# Tuning a minibinder against a Collinsella HPt domain-containing protein

The target is an HPt domain-containing protein from Collinsella sp. An2.

Target sequence: MSDRRRKPVDRAACEAAGIDVDEVLGRVLGREDVVERLFAAYLHDESVTKLGDALETGDLNAAERAAHALKGVSSNLAMETLSQMAVETLALVRAGDVKGARRLYPTLLDAHGRVVAAIS

Starting binder: MEVIIDLKDGSKIYIYRDEDGIWVAELERPNGEREVVAEDPSLEGLAAAVLYIVLMVDSDINLRKKLEKIMKLLKKLQ

Predicted structure:
């Protein structure tokens, strides 16, 4: 039977992935247990996948919704590198520049993957 | 007895304790579809799960204030 304990925050890994751990702790009353639960919930967030799907099909409304959701979550969880790429992607999508957003997506996906690895 | 949290998009979160004392959150979408979206034996764990759901709907919330409010409401159900 596996132990399903939540992973403690690994500060060094998180900071290397572009997460400001002190910032997110400050937003949740200094409660590390709440940060751990929010990070665990992010592992199931679909915004990055939905963004990729929307960009592939050229659905700018779906891309805007997904990029906006990702910006909100990543900014609030202090995932600074990922948040900056979400902001850039959202701006490109709002300008109708789907090709620019597609070119940025691999870099955004890499930033997301680093976050997932750090909080898993 | 339950707590209801209205979301910016018209969704509602219903929070209650089940017969085993487990905290449960159900999300009702504007079209009336309702599903369990979180369960946690602790008040704090359920509050964090609910906070994430609120953040997905309203990215401009103040996390500290919202967490405080959710926990205060849930403590009334204990």

Every structure and binding outcome here comes from computation, with no experimental measurement behind it.

## Step 1: A48->V

With A48->V, predicted binding is diminished. In the binder's first helix, A48 rests against target R37, whereas the valine variant has no reliable pose. A branched side chain may be too bulky here. The starting design remains the incumbent.

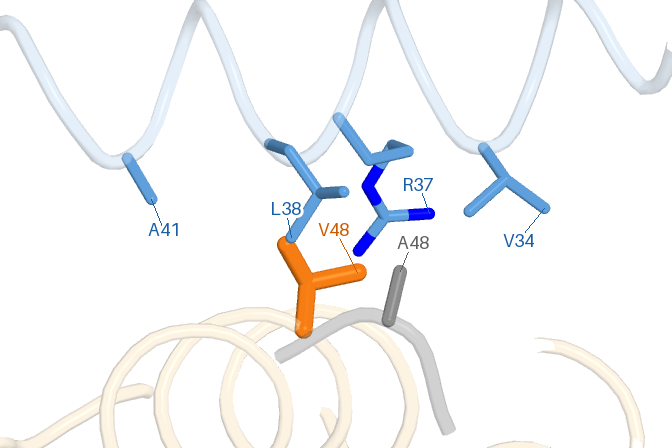
A48->V beside target V34, R37, L38 and A41, with the old side chain gray, the new one orange and target residues blue. Throughout, dashed lines are the polar contacts of just the one model drawn; some don't hold up in repeat predictions, and the text doesn't count them.

## Step 2: L67->F

L67->F stabilizes the modelled complex. From the binder's second helix, both side chains touch target V28, L29 and V34, but the larger ring plausibly fills this hydrophobic patch better. Elsewhere, binder L55 reaches target L77, and binder S59 leaves target G72. F67 is carried forward.

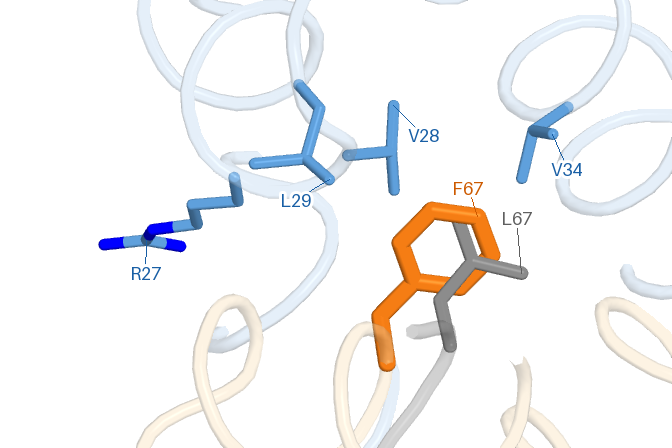
L67->F with target R27, V28, L29 and V34.

## Step 3: G45->D and L55->F

Together, G45->D and L55->F weaken predicted affinity. Binder G45 only grazes target R37, while the aspartate forms a salt bridge with target R31 but sits near the like-charged D33. Binder F55 adds target L38 to the leucine's contacts with V73, N76 and L77, yet binder A48, Y52 and M56 each lose a contact. Repulsion or crowding could be responsible, and neither substitution is kept.

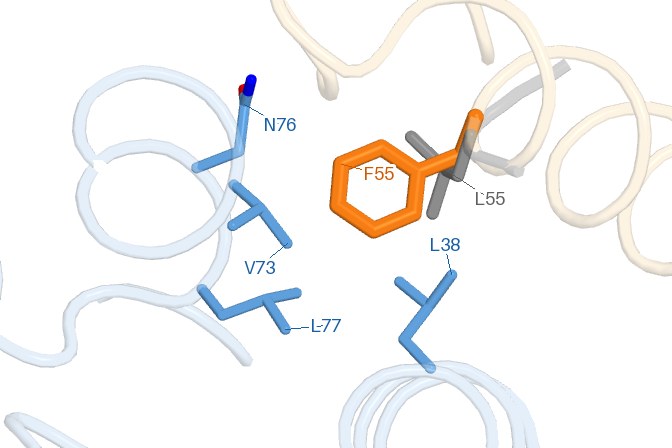
L55->F with target L38, V73, N76 and L77, the old binder laid onto the new pose.

## Step 4: L51->A and L63->I

Making L51->A and L63->I would probably compromise binding severely. Binder L51 lightly touches target V28 and L38, and binder L63 lies against target R27 and N76. The variant cannot be placed with confidence, so the cost could come from either side chain. Both leucines stay.

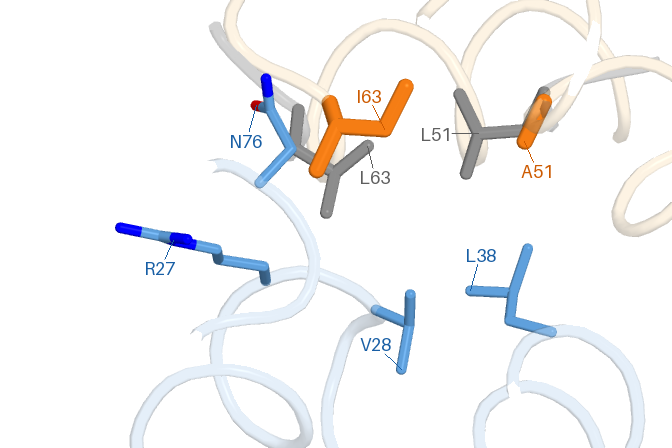
L63->I and L51->A near target R27, V28, L38 and N76, overlaid on the earlier pose.

## Step 5: S59->K and R64->D

With S59->K and R64->D, binding appears reduced in the model. S59, in the loop between the binder's helices, touches target K71 and makes a backbone hydrogen bond to N76. Lysine trades both for contact with target H68 and A69. At binder position 64, the shorter aspartate keeps target R27 but loses L29, and binder L55 and M56 also shed contacts. The incumbent stands.

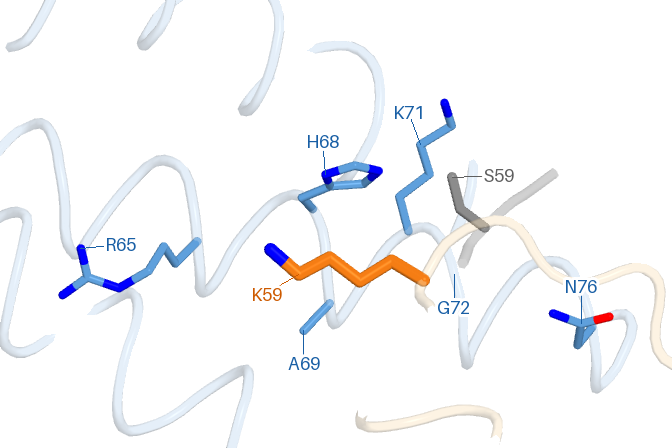
S59->K among target H68, A69, K71, G72 and N76.

## Step 6: L55->A

L55->A strongly destabilizes the predicted complex, leaving no trustworthy pose. Binder L55 covers target V73, N76 and L77, and a lone methyl group is presumably too short to do the same. The substitution is dropped.

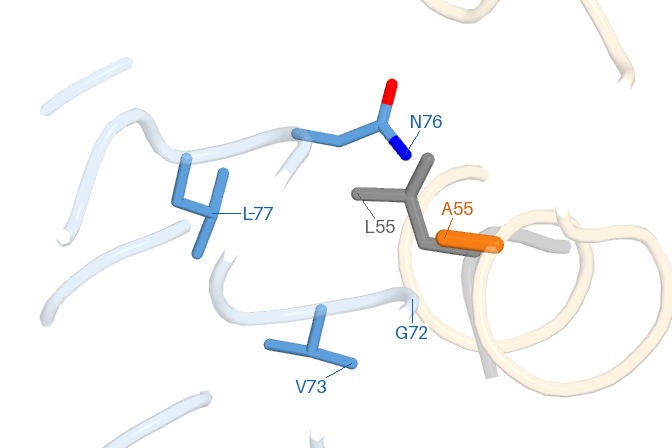
L55->A facing target G72, V73, N76 and L77, overlaid on the earlier pose.

## Step 7: M56->Q and R64->K

M56->Q and R64->K improve predicted affinity. Binder M56 touches target A69 and V73. Glutamine keeps V73 and hydrogen bonds to target D45, a natural partner for an amide. Binder K64 lies on target R27 and L29, as the arginine did. The new bond is a plausible explanation, though the two effects cannot be separated. Both join the incumbent.

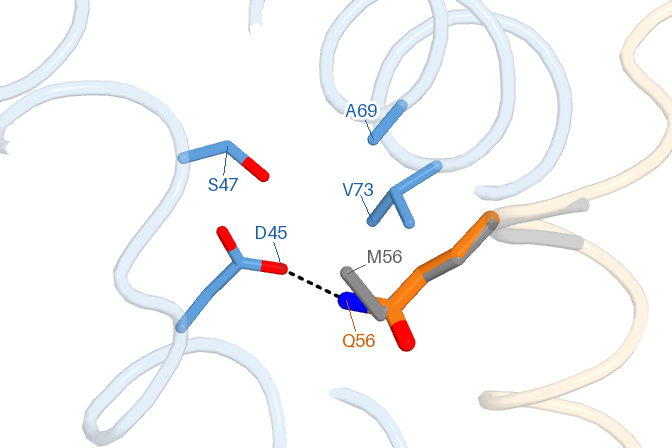
M56->Q with target D45, A69 and V73.

## Step 8: D40->E and K64->R

If D40->E and K64->R were made, binding would be expected to fall sharply. D40, on a binder strand, forms a salt bridge with target R37, and binder K64 rests on target R27 and L29. No dependable pose emerges for the variant. Arginine was tolerated at 64 earlier, which casts suspicion on the longer glutamate without proving it responsible. Neither is kept.

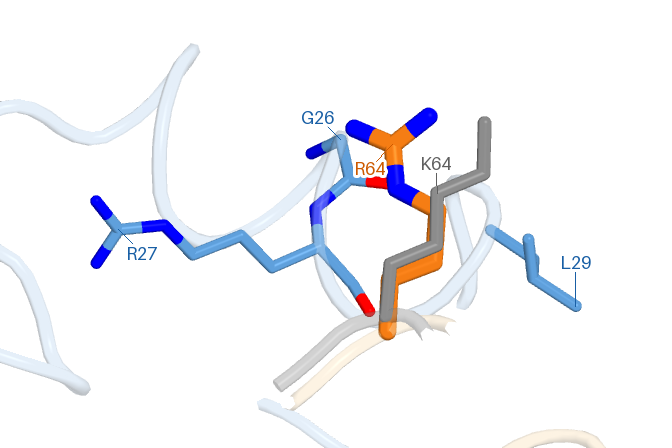
K64->R near target G26, R27 and L29, overlaid on the earlier pose.

## Step 9: E44->F and Y52->K

In the presence of E44->F and Y52->K, predicted binding is greatly diminished, and the pose becomes uncertain. Binder E44 makes a salt bridge with target R31. Binder Y52 spreads over target L38, A41, Y42, D45 and V73, and hydrogen bonds to D45. The pair removes both a charge partner and a broad aromatic surface, and is discarded.

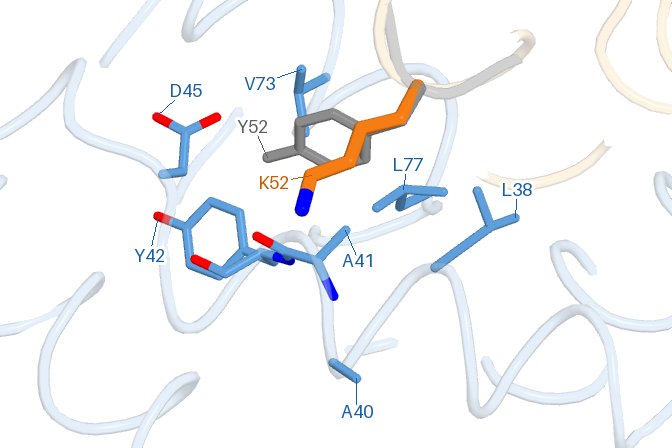
Y52->K near target L38, A41, Y42, D45 and V73, overlaid on the earlier pose.

## Step 10: Q56->F and I61->F

Q56->F and I61->F markedly destabilize the computed complex. Binder F56 touches target D45, A69 and V73, but cannot make the glutamine's hydrogen bond. In the binder's loop, F61 settles against target N76, which isoleucine only brushed. Meanwhile, binder L63 gains target V28 and binder F67 loses target L29. Greasy rings may be poor neighbors for these polar target residues. The incumbent holds.

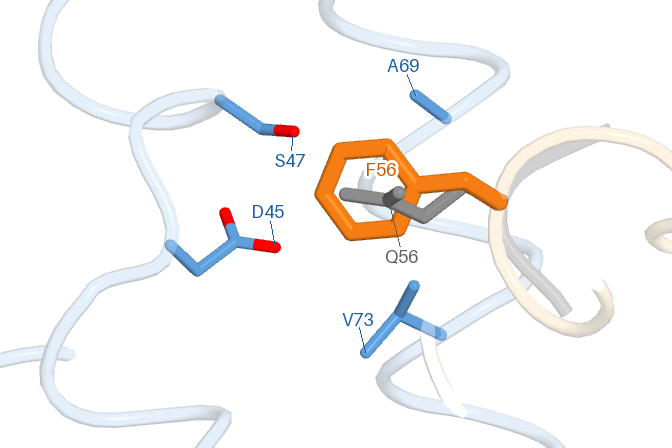
Q56->F with target D45, A69 and V73.

## Step 11: S42->D and S59->A

S42->D and S59->A raise predicted affinity. At binder loop position 42, a hydrogen bond to target R37 becomes a salt bridge, so this arginine likely welcomes another acid. Binder A59 sits against target H68 and K71, which serine by now only skims. Either change could contribute, and both are carried forward.

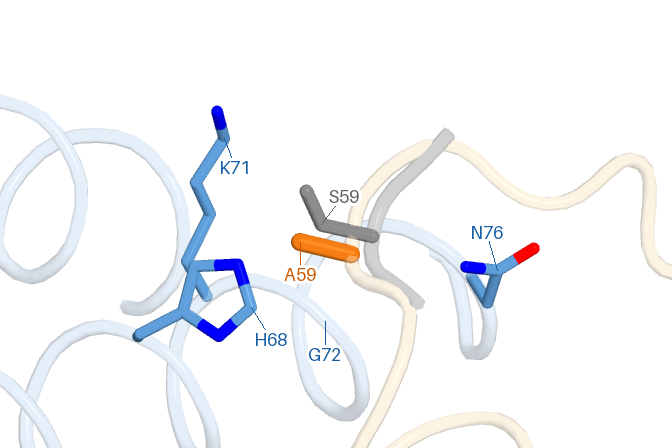
S59->A with target H68, K71, G72 and N76.

## Step 12: A59->G and L63->V

Making A59->G and L63->V would probably improve binding. Binder G59 gives up target H68 and K71 but makes a backbone hydrogen bond to N76, perhaps helped by glycine's flexibility. Binder V63 keeps the leucine's contacts with target R27 and N76, though not its backbone bond to N76. That bond in effect moves along the binder. Both substitutions enter the incumbent.

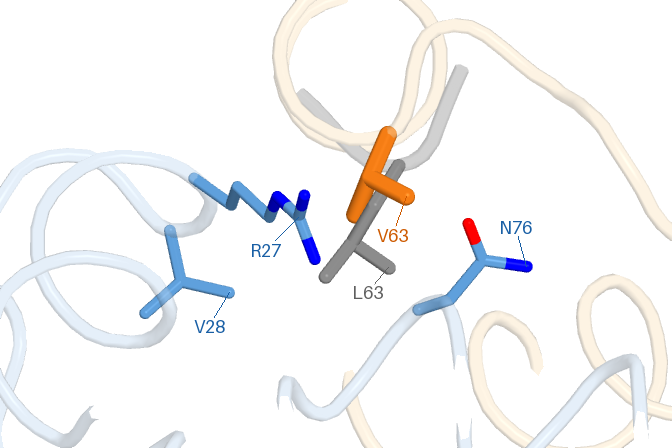
L63->V with target R27, V28 and N76.

## Step 13: L55->M

With L55->M, modelled binding is enhanced. Binder M55 touches the same target residues, V73, N76 and L77, so the contacts alone do not explain the gain. A flexible, unbranched chain may simply fit more snugly. M55 is kept.

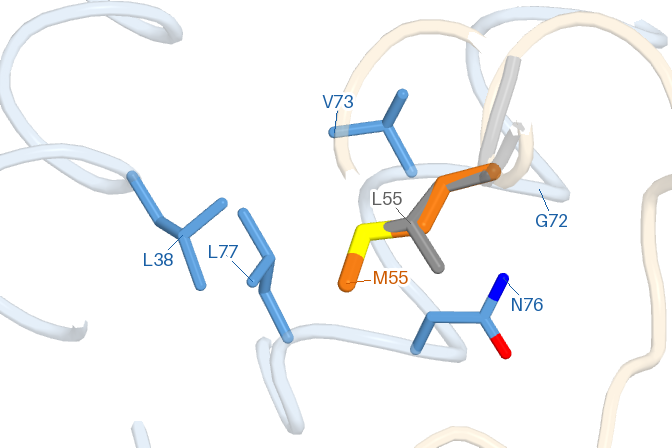
L55->M with target L38, V73, N76 and L77.

## Step 14: Y52->E

Y52->E badly destabilizes the predicted complex. Of the tyrosine's target contacts, glutamate keeps only A41, and it forms a salt bridge with R37 instead. Binder D42 and E44 lose their bridges to target R37 and R31. One new ion pair seems poor compensation for these and the ring's packing, and Y52 stays.

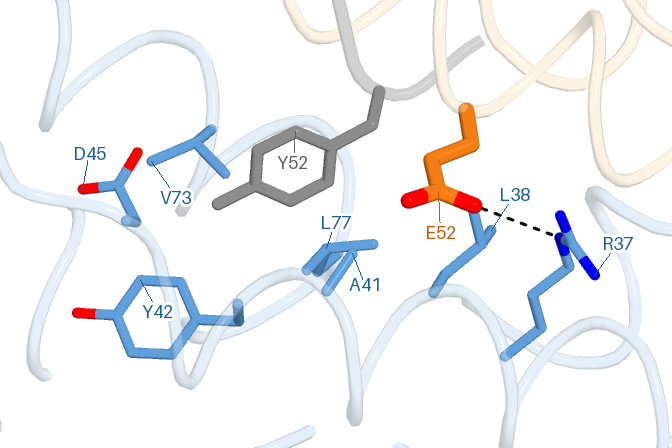
Y52->E with target R37, L38, A41, Y42, D45 and V73.

## Step 15: Y52->W

Y52->W leaves predicted affinity about as it is. Tryptophan still covers target L38, A41, Y42 and V73, although binder positions 52 and 56 both lose their hydrogen bonds to target D45. Binder M55 also leaves target V73, and binder K75 approaches the like-charged target R31. Broad aromatic packing apparently matters more than those bonds. The incumbent keeps tyrosine.

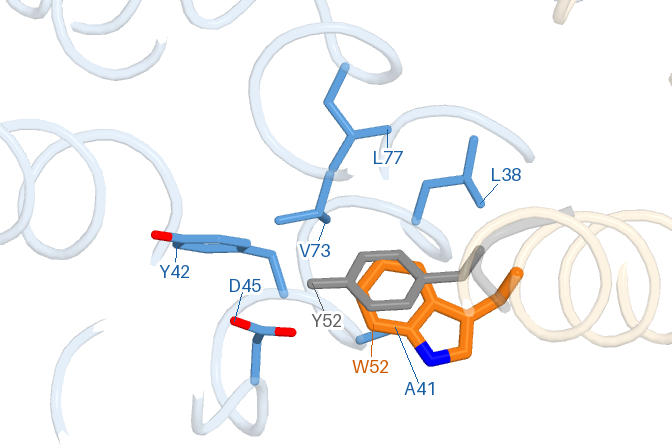
Y52->W with target L38, A41, Y42, D45 and V73.

## Step 16: V57->N

If V57->N were made, binding would probably be little changed. Binder V57 hydrogen bonds to target H68 through the backbone, while asparagine makes only glancing contact. That bond seems to contribute little, and V57 remains.

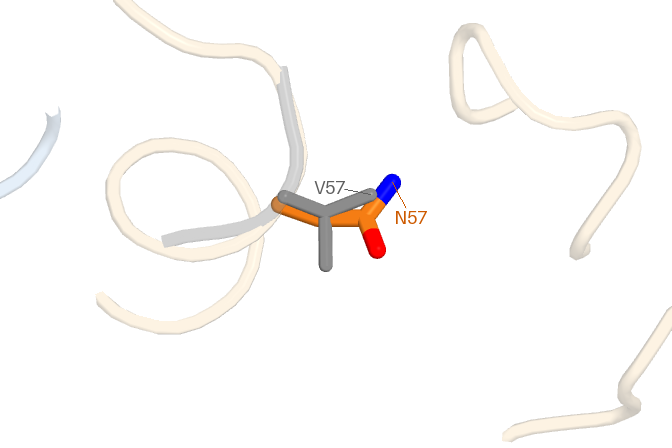
V57->N, with no target residue close enough to be drawn.

## Step 17: Y52->V

With Y52->V, predicted binding is much diminished. Valine touches target L38 and A41 but no longer Y42, D45 or V73. Binder D42 loses its salt bridge, and binder A48 and M55 each lose a contact. Being hydrophobic is evidently not enough without a ring's reach, so the substitution is dropped.

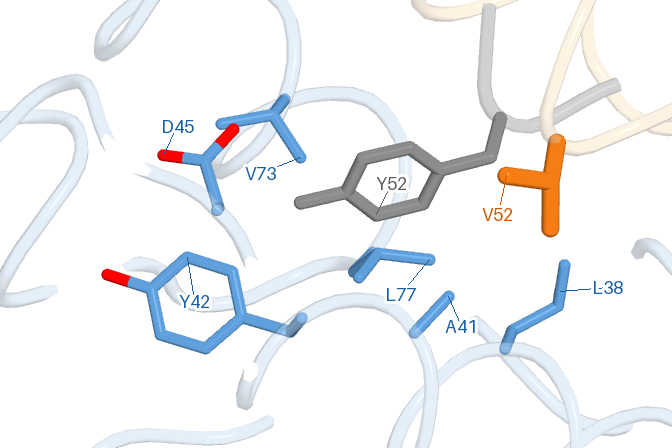
Y52->V with target L38, A41, Y42, D45 and V73.

## Step 18: A48->S and K64->P

A48->S and K64->P severely destabilize the modelled complex, with no credible pose remaining. Binder A48 lies against target R37 and L38, and binder K64 against target R27 and L29. Serine brings a hydroxyl to a packing site, while proline removes the long chain and may distort the second helix. Either could be at fault, and neither is kept.

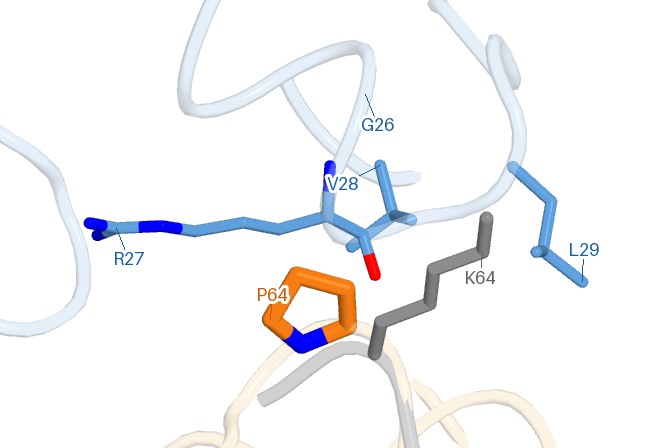
K64->P near target G26, R27, V28 and L29, overlaid on the earlier pose.

## The final design

The best design is the incumbent from step 13, carrying S42->D, L55->M, M56->Q, S59->G, L63->V, R64->K and L67->F. It is predicted to bind far better than the start, with a confidently modelled interface.

Final binder: MEVIIDLKDGSKIYIYRDEDGIWVAELERPNGEREVVAEDPDLEGLAAAVLYIVMQVDGDINVKKKFEKIMKLLKKLQ

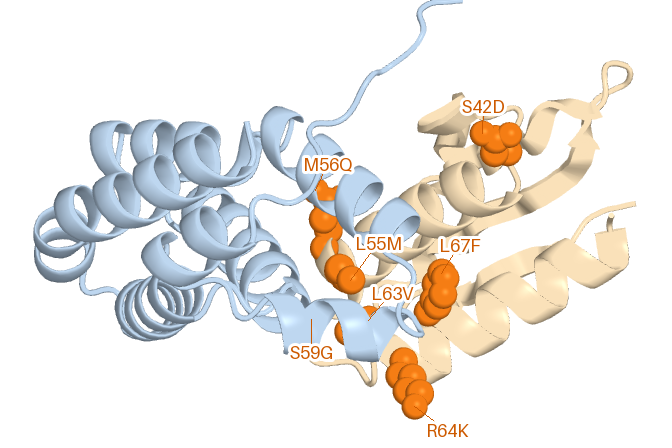
The final complex, with the target pale blue, the binder pale orange and side chains that differ from the start as orange spheres.

## What this target wants

The predictions favor three hydrophobic anchors on the binder. Position 52 needs a large aromatic, tyrosine or tryptophan, across target L38, A41, Y42 and V73. Position 55 does best with methionine against target V73, N76 and L77. Position 67 prefers phenylalanine to leucine over target V28, L29 and V34.

Around these anchors, the favored design offers acids to the target's basic residues: binder D40 and D42 to R37, E44 to R31, and D60 to K71. Binder Q56 bonds to target D45, small G59 and V63 flank target N76, and K64 lies along target R27 and L29. These last four arrived in paired substitutions, so their individual value is less certain.

The predictions argue against valine or glutamate at binder position 52, alanine at 55 and valine at 48, where alanine fares best. Rings at 56 and 61, and aspartate or proline at 64, also call for caution, although each was tried only alongside another change.